Student: The target is the ATP-dependent Clp protease adapter protein ClpS from Kocuria: MSTSAAPAPVLAPGVLVSAAPAESPTVAREDQAATAMNVPWNVVVWDDPVNLMSYVVYVFRAHFGYSDAKARTLMLEVHHSGRSIVFTGSLEEAEAHVSSLHGYGLWATYEKAGEN

The starting antibody Fv, with VH and VL each numbered sequentially, is: VH: QVQLQESGPGLVAPSQSLSITCTVSGFSLTDAEVNWVRQPPGKGLEWLGMIDLWGDKSYNSALKSRLSISKDNSKSQVFLKMNSLHTDDTARYYCARDGGTALLYWGQGTTLTVSS VL: DIVLTQSPASLSASVGETVTITCRASGNADNRLAWYQQKQGKSPQLLVYSASRLLDGVPSRFSGSGSGTQYSLKINSLQPEDFGSYYCQHKSSDLYTFGGGTKLEIK

A model of the two together, with the target as the first chain:
Amino acid sequence: MSTSAAPAPVLAPGVLVSAAPAESPTVAREDQAATAMNVPWNVVVWDDPVNLMSYVVYVFRAHFGYSDAKARTLMLEVHHSGRSIVFTGSLEEAEAHVSSLHGYGLWATYEKAGEN
Amino acid sequence: QVQLQESGPGLVAPSQSLSITCTVSGFSLTDAEVNWVRQPPGKGLEWLGMIDLWGDKSYNSALKSRLSISKDNSKSQVFLKMNSLHTDDTARYYCARDGGTALLYWGQGTTLTVSS
Amino acid sequence: DIVLTQSPASLSASVGETVTITCRASGNADNRLAWYQQKQGKSPQLLVYSASRLLDGVPSRFSGSGSGTQYSLKINSLQPEDFGSYYCQHKSSDLYTFGGGTKLEIK
Repeated sequence: MSTSAAPAPVLAPGVLVSAAPAESPTVAREDQAATAMNVPWNVVVWDDPVNLMSYVVYVFRAHFGYSDAKARTLMLEVHHSGRSIVFTGSLEEAEAHVSSLHGYGLWATYEKAGEN
Repeated sequence: QVQLQESGPGLVAPSQSLSITCTVSGFSLTDAEVNWVRQPPGKGLEWLGMIDLWGDKSYNSALKSRLSISKDNSKSQVFLKMNSLHTDDTARYYCARDGGTALLYWGQGTTLTVSS
Repeated sequence: DIVLTQSPASLSASVGETVTITCRASGNADNRLAWYQQKQGKSPQLLVYSASRLLDGVPSRFSGSGSGTQYSLKINSLQPEDFGSYYCQHKSSDLYTFGGGTKLEIK
């Protein structure tokens, strides 16, 4: 099968032979989004005792473009309930958001909507 | 770098009022919530109340009628006041910074003795 | 309000033993459960948050587990520095509740 991930030179971190069809493939077109998105995905931010509450508000405003009121509400859900669903959309969108939130230093995951 | 330090009167007579000051450094009171917790000698921890980054407050329902929390953001100080002291109020009083659903940074505490 | 009941209230153990402390919540705590260690004369120190997340710098011999109304703190291979009191804590909205504590003593 494929052994293109030879251990020879270590590529840039996290870069394998991304010659894999990583980007072409299955991204559903928007006009077919309903069919491709019949199971939406939630992005969840989890409680973190290290990050300041004001920083979390800032991240929600900066990354998602949310209003101050919405960002505060979501932050308080994290703070009071241990987690908050901060975005819902396609798997590809959820993956991208989680990656970005990790870059801000937040604990974030994604999960299928309605799966408890 | 984050530090909280409590200061108070040490000894107070019954029926008098208590005022304890929590001085914080390494963060701003506009960025995080501060909580008050006490511990009677040889006993467990009892949450008293909190003031959040916007100045909203919550109190332990059993003590609410006697408690008042306030802060001065510019002085980095949070104040706990308790009226109508009893000998049962003898305890070590802590302030702590909330970083989610848990308290990560604690002061060393200050002892209050309520005695004639 | 959720009431937390810790057991046992007191526990004696030898260095090298494995011990488990339990915390029962009167209602679903939804994994908003933390564990603290308090050595005599010192402030409480956070060990575990969100039921099972170990705070960075806490030895890996500590672990938290549980869900719903039943939570546990496990200390593997007990060390001399582990003696002291342990408290569980729940947060609901902006209200904190502590368990009654467990005193861990050397046998």

Tutor: All structures here are modeled, and the binding effects estimated from them have not been tested by experiment.

Student: VH Gly99 grazes target Asp47, Asp48 and Pro49, and the VH Gly100 backbone hydrogen-bonds to target His79. Does VH p.Gly99Asp + VH p.Gly100Lys sacrifice binding strength?

Tutor: Yes, predicted strength falls sharply, and no reliable bound arrangement emerges. This loop may lack room for two charged side chains. The starting design remains our template, the best so far.

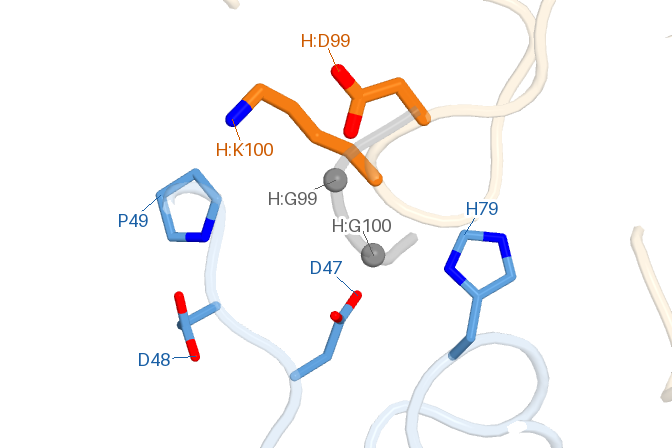
VH p.Gly99Asp + VH p.Gly100Lys near target Asp47, Asp48, Pro49 and His79, with old side chains gray, new ones orange and target residues blue. Throughout, dashed lines are the polar contacts of just the one model drawn; a bond that most other predictions lack is treated as absent in the text.

Student: What happens to binding with VH p.Gly100Tyr alone, replacing the glycine that bonds to target His79?

Tutor: Binding is predicted to deteriorate. The tyrosine keeps that backbone bond and rests against target Asp47, Asp48, Val56 and Val78. Glycine's smallness or flexibility may be worth more than the added contact.

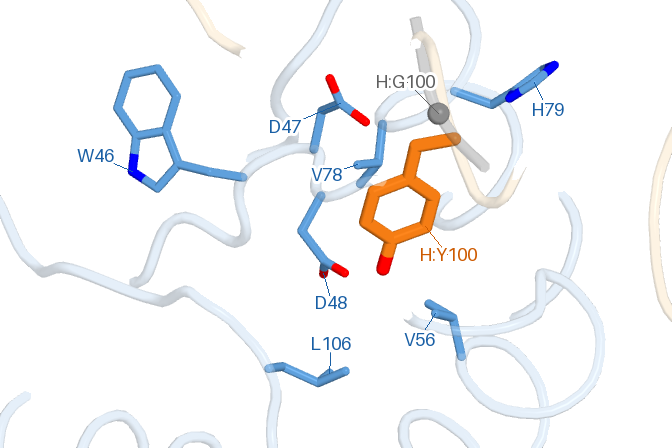
VH p.Gly100Tyr among target Asp47, Asp48, Val56, Val78 and His79.

Student: VH Thr101 lies against target Asp47, hydrogen-bonding through backbone and side chain, while VL Ser93 brushes target His80. Does VH p.Thr101Ser + VL p.Ser93Gly enhance affinity over the template?

Tutor: Yes, predicted affinity is enhanced, and this becomes the template. VH Ser101 keeps only the backbone bond, and VH Gly100 loses its bond to target His79, but VL Gly93 and VL Asp94 now hydrogen-bond to target His80. That may outweigh the losses, though neither edit can be credited alone.

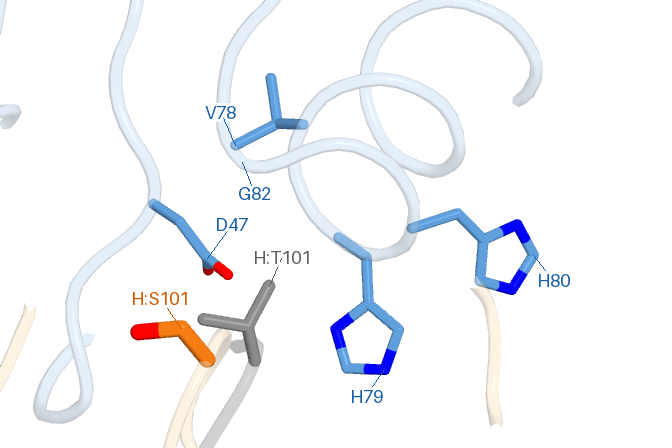
VH p.Thr101Ser beside target Asp47, His79 and His80.

Student: VH Leu53 leans on target Met53. Is VH p.Leu53Ile likely to make the binder stickier?

Tutor: No, it is predicted to be less sticky. Isoleucine hardly reaches target Met53, and hydrogen bonds from VH Asp31 to target Ser54 and VH Asp98 to target His79 disappear. Branching nearer the backbone seems to fit less well.

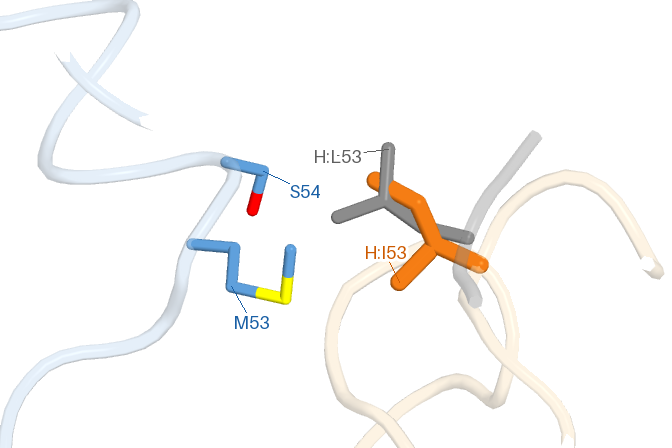
VH p.Leu53Ile beside target Met53 and Ser54.

Student: VH Asp31 touches target Leu52 and Ser54 and hydrogen-bonds to target Met53 and Ser54. VH Leu104 covers target Pro49 and Val50. Does VH p.Asp31Ser + VH p.Leu104Thr sacrifice strength?

Tutor: Yes, modeled strength is sacrificed. Serine keeps the hydrogen bonds and threonine adds one to the target Pro49 backbone, but packing against target Ser54 and Val50 is lost. The smaller side chains probably cover too little surface.

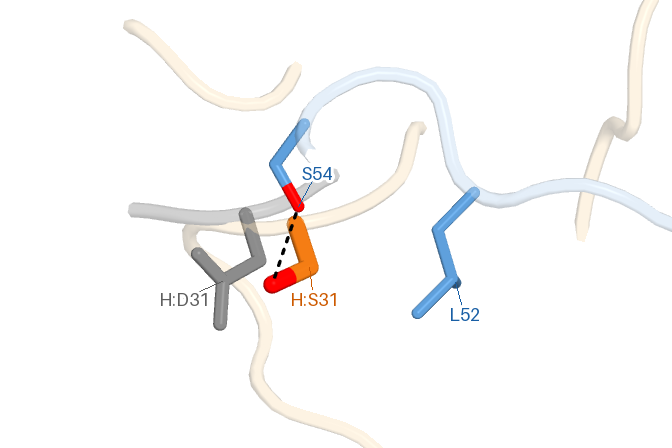
VH p.Asp31Ser beside target Leu52 and Ser54.

Student: VH Asp98 contacts and hydrogen-bonds to target His79, while VH Gly99 skims target Asp48, Pro49 and Val50. What happens with VH p.Asp98Arg + VH p.Gly99Ala?

Tutor: Predicted binding deteriorates greatly, leaving no trustworthy complex to inspect. Charge reversal, crowding at the glycine or both could be responsible.

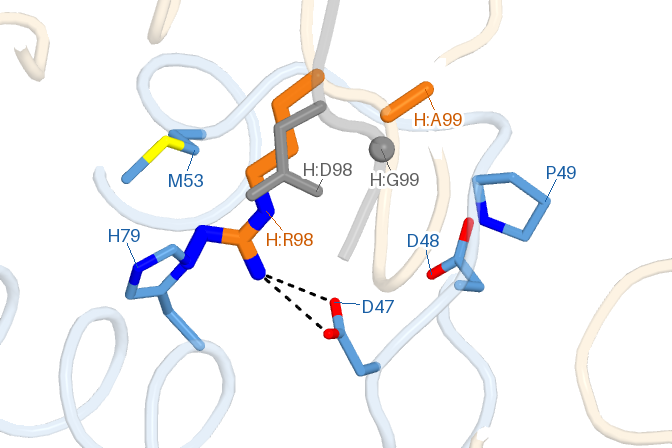
VH p.Asp98Arg + VH p.Gly99Ala near target Asp48, Pro49, Met53 and His79.

Student: VL Tyr49, a framework residue, sits against target Asp48 and Pro49. Does the VL p.Tyr49Arg variant show enhanced affinity?

Tutor: No, computed affinity is greatly diminished, and the binder's placement becomes uncertain. Arginine looks attractive beside an aspartate, but it probably cannot replace a flat ring against proline.

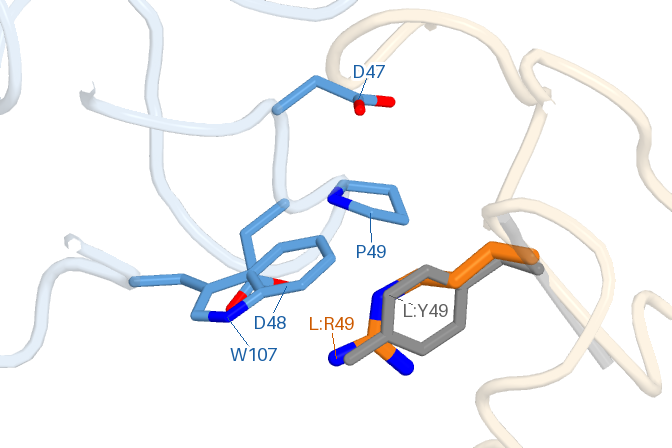
VL p.Tyr49Arg near target Asp47, Asp48, Pro49 and Trp107.

Student: VH Trp54 rests on target Arg72, Met75 and Leu76, and VH Asp98 bonds to target His79. Is VH p.Trp54Phe + VH p.Asp98Thr likely to be stickier?

Tutor: Yes, it is predicted to be stickier, and both edits enter the template. Phenylalanine covers the same helical patch, while threonine only brushes target Met53 and His79. VH Gly100 regains its bond to target His79, and VL Lys91 bonds to that histidine's backbone. A smaller ring apparently suffices and the loops may settle better, but the edits' contributions cannot be separated.

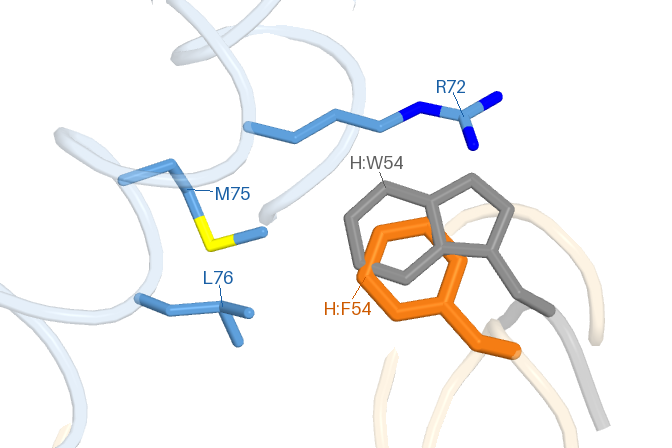
VH p.Trp54Phe beside target Arg72, Met75 and Leu76.

Student: VH Asp31 still holds target Leu52, Met53 and Ser54, whereas VL Ser52 has no consistent contact. Does VH p.Asp31Phe + VL p.Ser52Lys sacrifice strength?

Tutor: Yes, the predicted loss is large, with no dependable binding mode. Phenylalanine cannot make aspartate's side-chain hydrogen bond and may crowd the start of the target helix, although the lysine could also contribute.

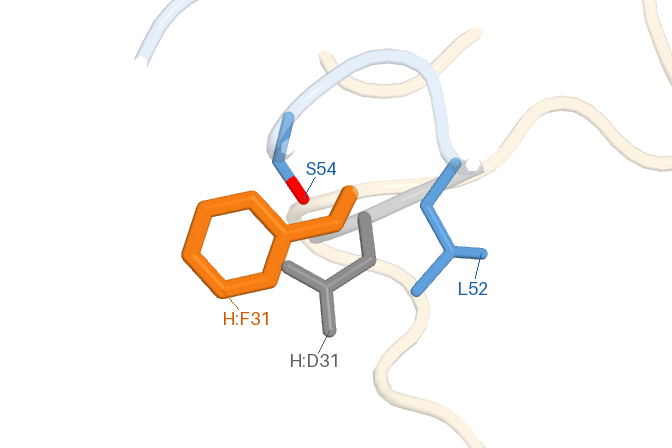
VH p.Asp31Phe, overlaid on the template's pose, beside target Leu52 and Ser54.

Student: VH Ser101 now bonds to target Asp47 through both backbone and side chain, and VL Gly93 pairs backbones with target His80. What happens with VH p.Ser101Met + VL p.Gly93Ser?

Tutor: Binding is expected to deteriorate. VL Ser93 keeps the backbone pairing, so that bond does not require glycine. Methionine loses the side-chain bond to target Asp47, and neighboring contacts with target Asp48, Pro49 and His79 drop away. That makes methionine the likelier cause.

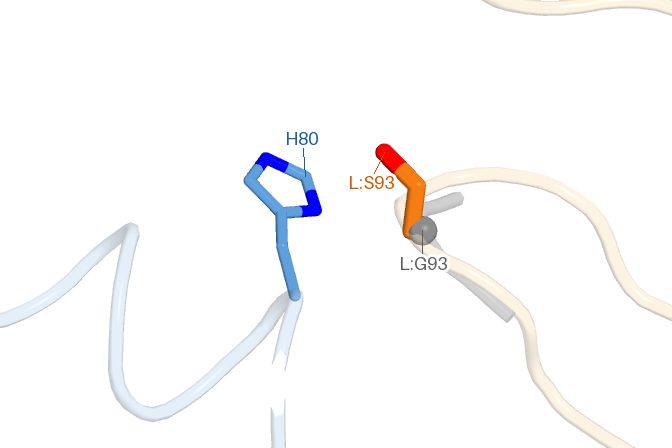
VL p.Gly93Ser beside target His80.

Student: VL Tyr49 still lies against target Asp48 and Pro49. Does VL p.Tyr49Arg enhance affinity on the present template?

Tutor: No, predicted affinity is diminished again. This time arginine touches target Pro49 and bonds to the target Asp47 backbone, but other VL contacts with target Pro49, Gly82 and Trp107 vanish. Tyrosine may help seat the surrounding VL surface.

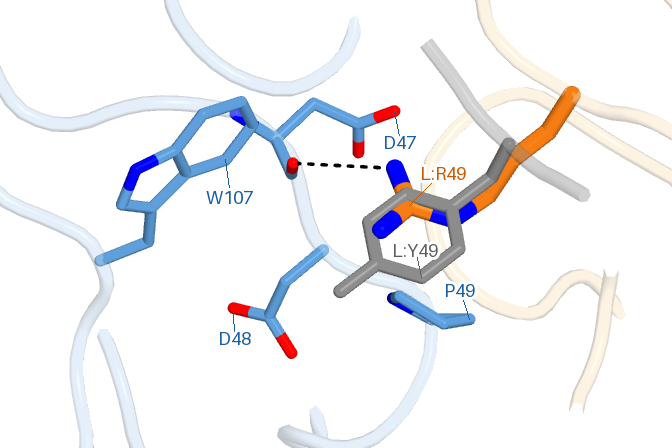
VL p.Tyr49Arg with target Asp47, Asp48, Pro49 and Trp107.

Student: VH Gly99 lightly touches target Asp48, Pro49, Asn51, Met53 and His79, and VL Leu55 grazes target Pro49 and Val50. Is VH p.Gly99His + VL p.Leu55Ile likely to be stickier?

Tutor: No, it is predicted to be far less sticky, with no convincing fit. Histidine probably overfills the space. That agrees with the other VH Gly99 replacements, though each comes with a second edit.

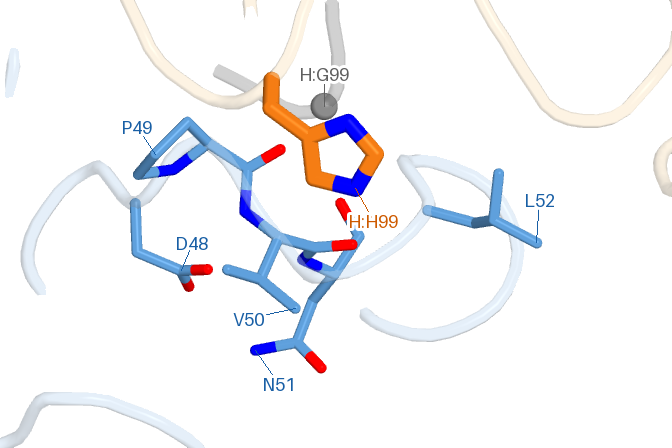
VH p.Gly99His, overlaid on the template's pose, near target Asp48 through Leu52.

Student: The VH Gly100 backbone bonds to target Asp48 and His79, and VL Tyr49 meets target Asp48 and Pro49. Does VH p.Gly100Ala + VL p.Tyr49Leu sacrifice strength?

Tutor: Yes, a great deal of predicted strength is sacrificed, and the binder shifts. Alanine trades the hydrogen bonds for packing against target Asp47, Asp48 and Pro49, while leucine retains only the proline. A new salt bridge from VL Arg53 to target Asp48 apparently cannot compensate.

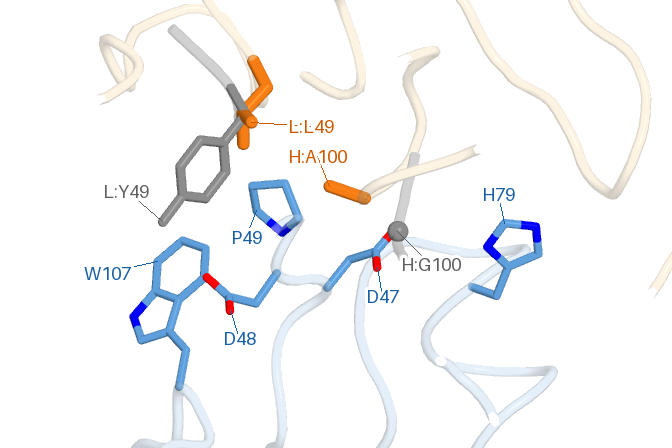
VH p.Gly100Ala + VL p.Tyr49Leu near target Asp47, Asp48, Pro49 and His79.

Student: VH Arg97 leans on target Leu52, and VH Ser101 bonds to target Asp47. What happens with VH p.Arg97Lys + VH p.Ser101Gln?

Tutor: Modeled binding deteriorates severely, and the complex is too uncertain for contacts to explain why. Glutamine, like methionine, may be too long at VH position 101, but the lysine could matter too.

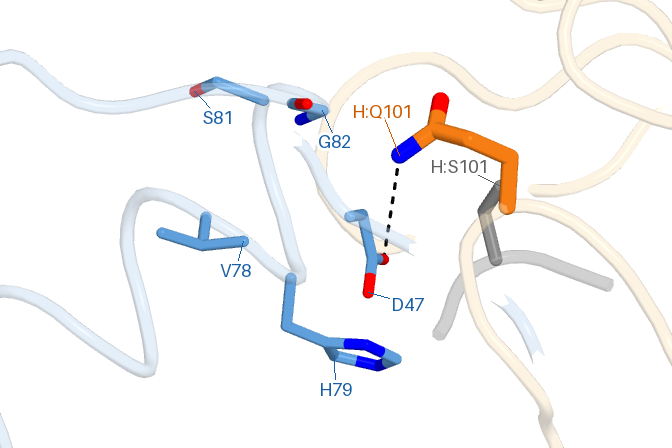
VH p.Ser101Gln near target Asp47, Val78 and His79.

Student: VH Ala32 only just reaches target Leu52 and Met53. Does VH p.Ala32Glu show enhanced affinity over the template?

Tutor: Yes, computed affinity is enhanced, and the edit is carried forward. Glutamate presses against both residues and hydrogen-bonds to the target Met53 backbone. The binder shifts, bringing VH Thr98 against target His79 and losing some VL contacts with target Asp48, Pro49 and Trp107. A carboxylate plausibly suits the exposed backbone amides at the start of a helix.

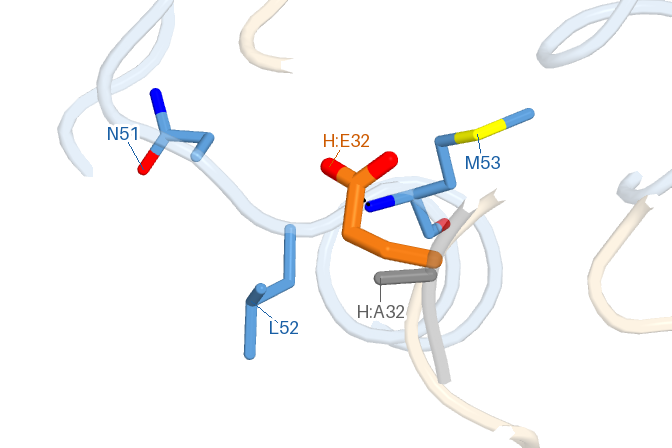
VH p.Ala32Glu beside target Asn51, Leu52 and Met53.

Student: VL Ser92 makes glancing contact with target His80. Is VL p.Ser92Asp likely to make the binder stickier?

Tutor: No, predicted binding is about unchanged, so the template stays. Aspartate also just grazes that histidine, probably too lightly to matter.

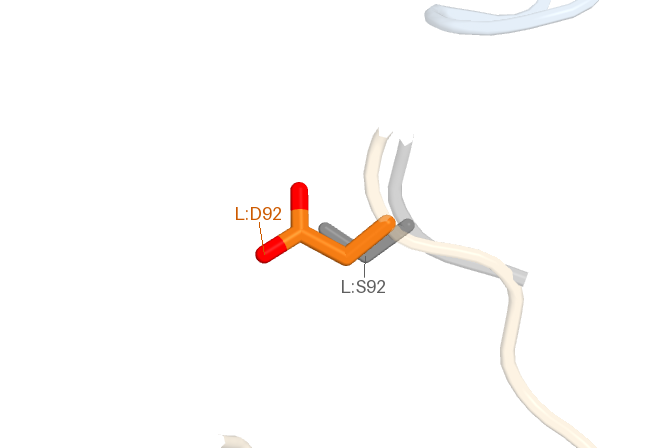
VL p.Ser92Asp, with no target residue near enough to be drawn.

Student: Which design comes out best overall?

Tutor: It carries VH p.Ala32Glu + VH p.Trp54Phe + VH p.Asp98Thr + VH p.Thr101Ser + VL p.Ser93Gly. It is predicted to bind far better than the starting design, with a confidently modeled interface: VH: QVQLQESGPGLVAPSQSLSITCTVSGFSLTDEEVNWVRQPPGKGLEWLGMIDLFGDKSYNSALKSRLSISKDNSKSQVFLKMNSLHTDDTARYYCARTGGSALLYWGQGTTLTVSS VL: DIVLTQSPASLSASVGETVTITCRASGNADNRLAWYQQKQGKSPQLLVYSASRLLDGVPSRFSGSGSGTQYSLKINSLQPEDFGSYYCQHKSGDLYTFGGGTKLEIK

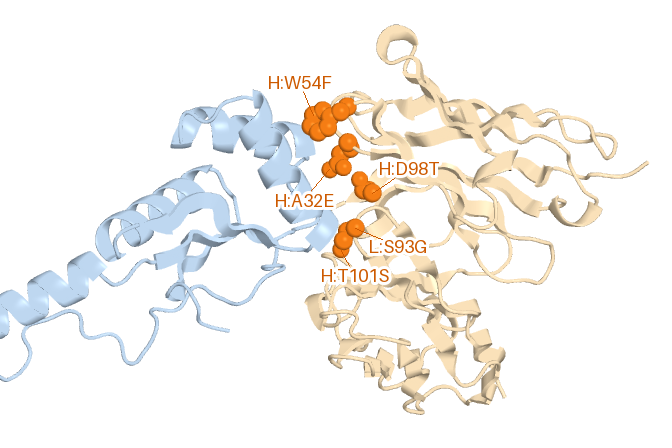
The whole final complex, with the target pale blue, the binder pale orange and side chains that differ from the start as orange spheres.

Student: What does this target want from a binder?

Tutor: Around target Leu52, Met53 and Ser54, the predictions favor acidic hydrogen-bonding residues, VH Asp31 and VH Glu32, supported by nonpolar VH Leu53. An aromatic ring, VH Phe54, covers target Arg72, Met75 and Leu76, and another, VL Tyr49, meets target Pro49.

Between target Asp47 and His79, they favor a compact VH loop of Thr98, Gly99, Gly100 and Ser101, bonding through its backbone and a small hydroxyl. VH Glu33 and VL Arg32, Lys91 and Gly93 complete the contacts around target His79 and His80.

They disfavor enlarging VH positions 99 to 101, isoleucine at VH position 53 and removing the ring of VL Tyr49, although much of that evidence comes from paired edits. Extra contacts alone do not guarantee better predicted binding.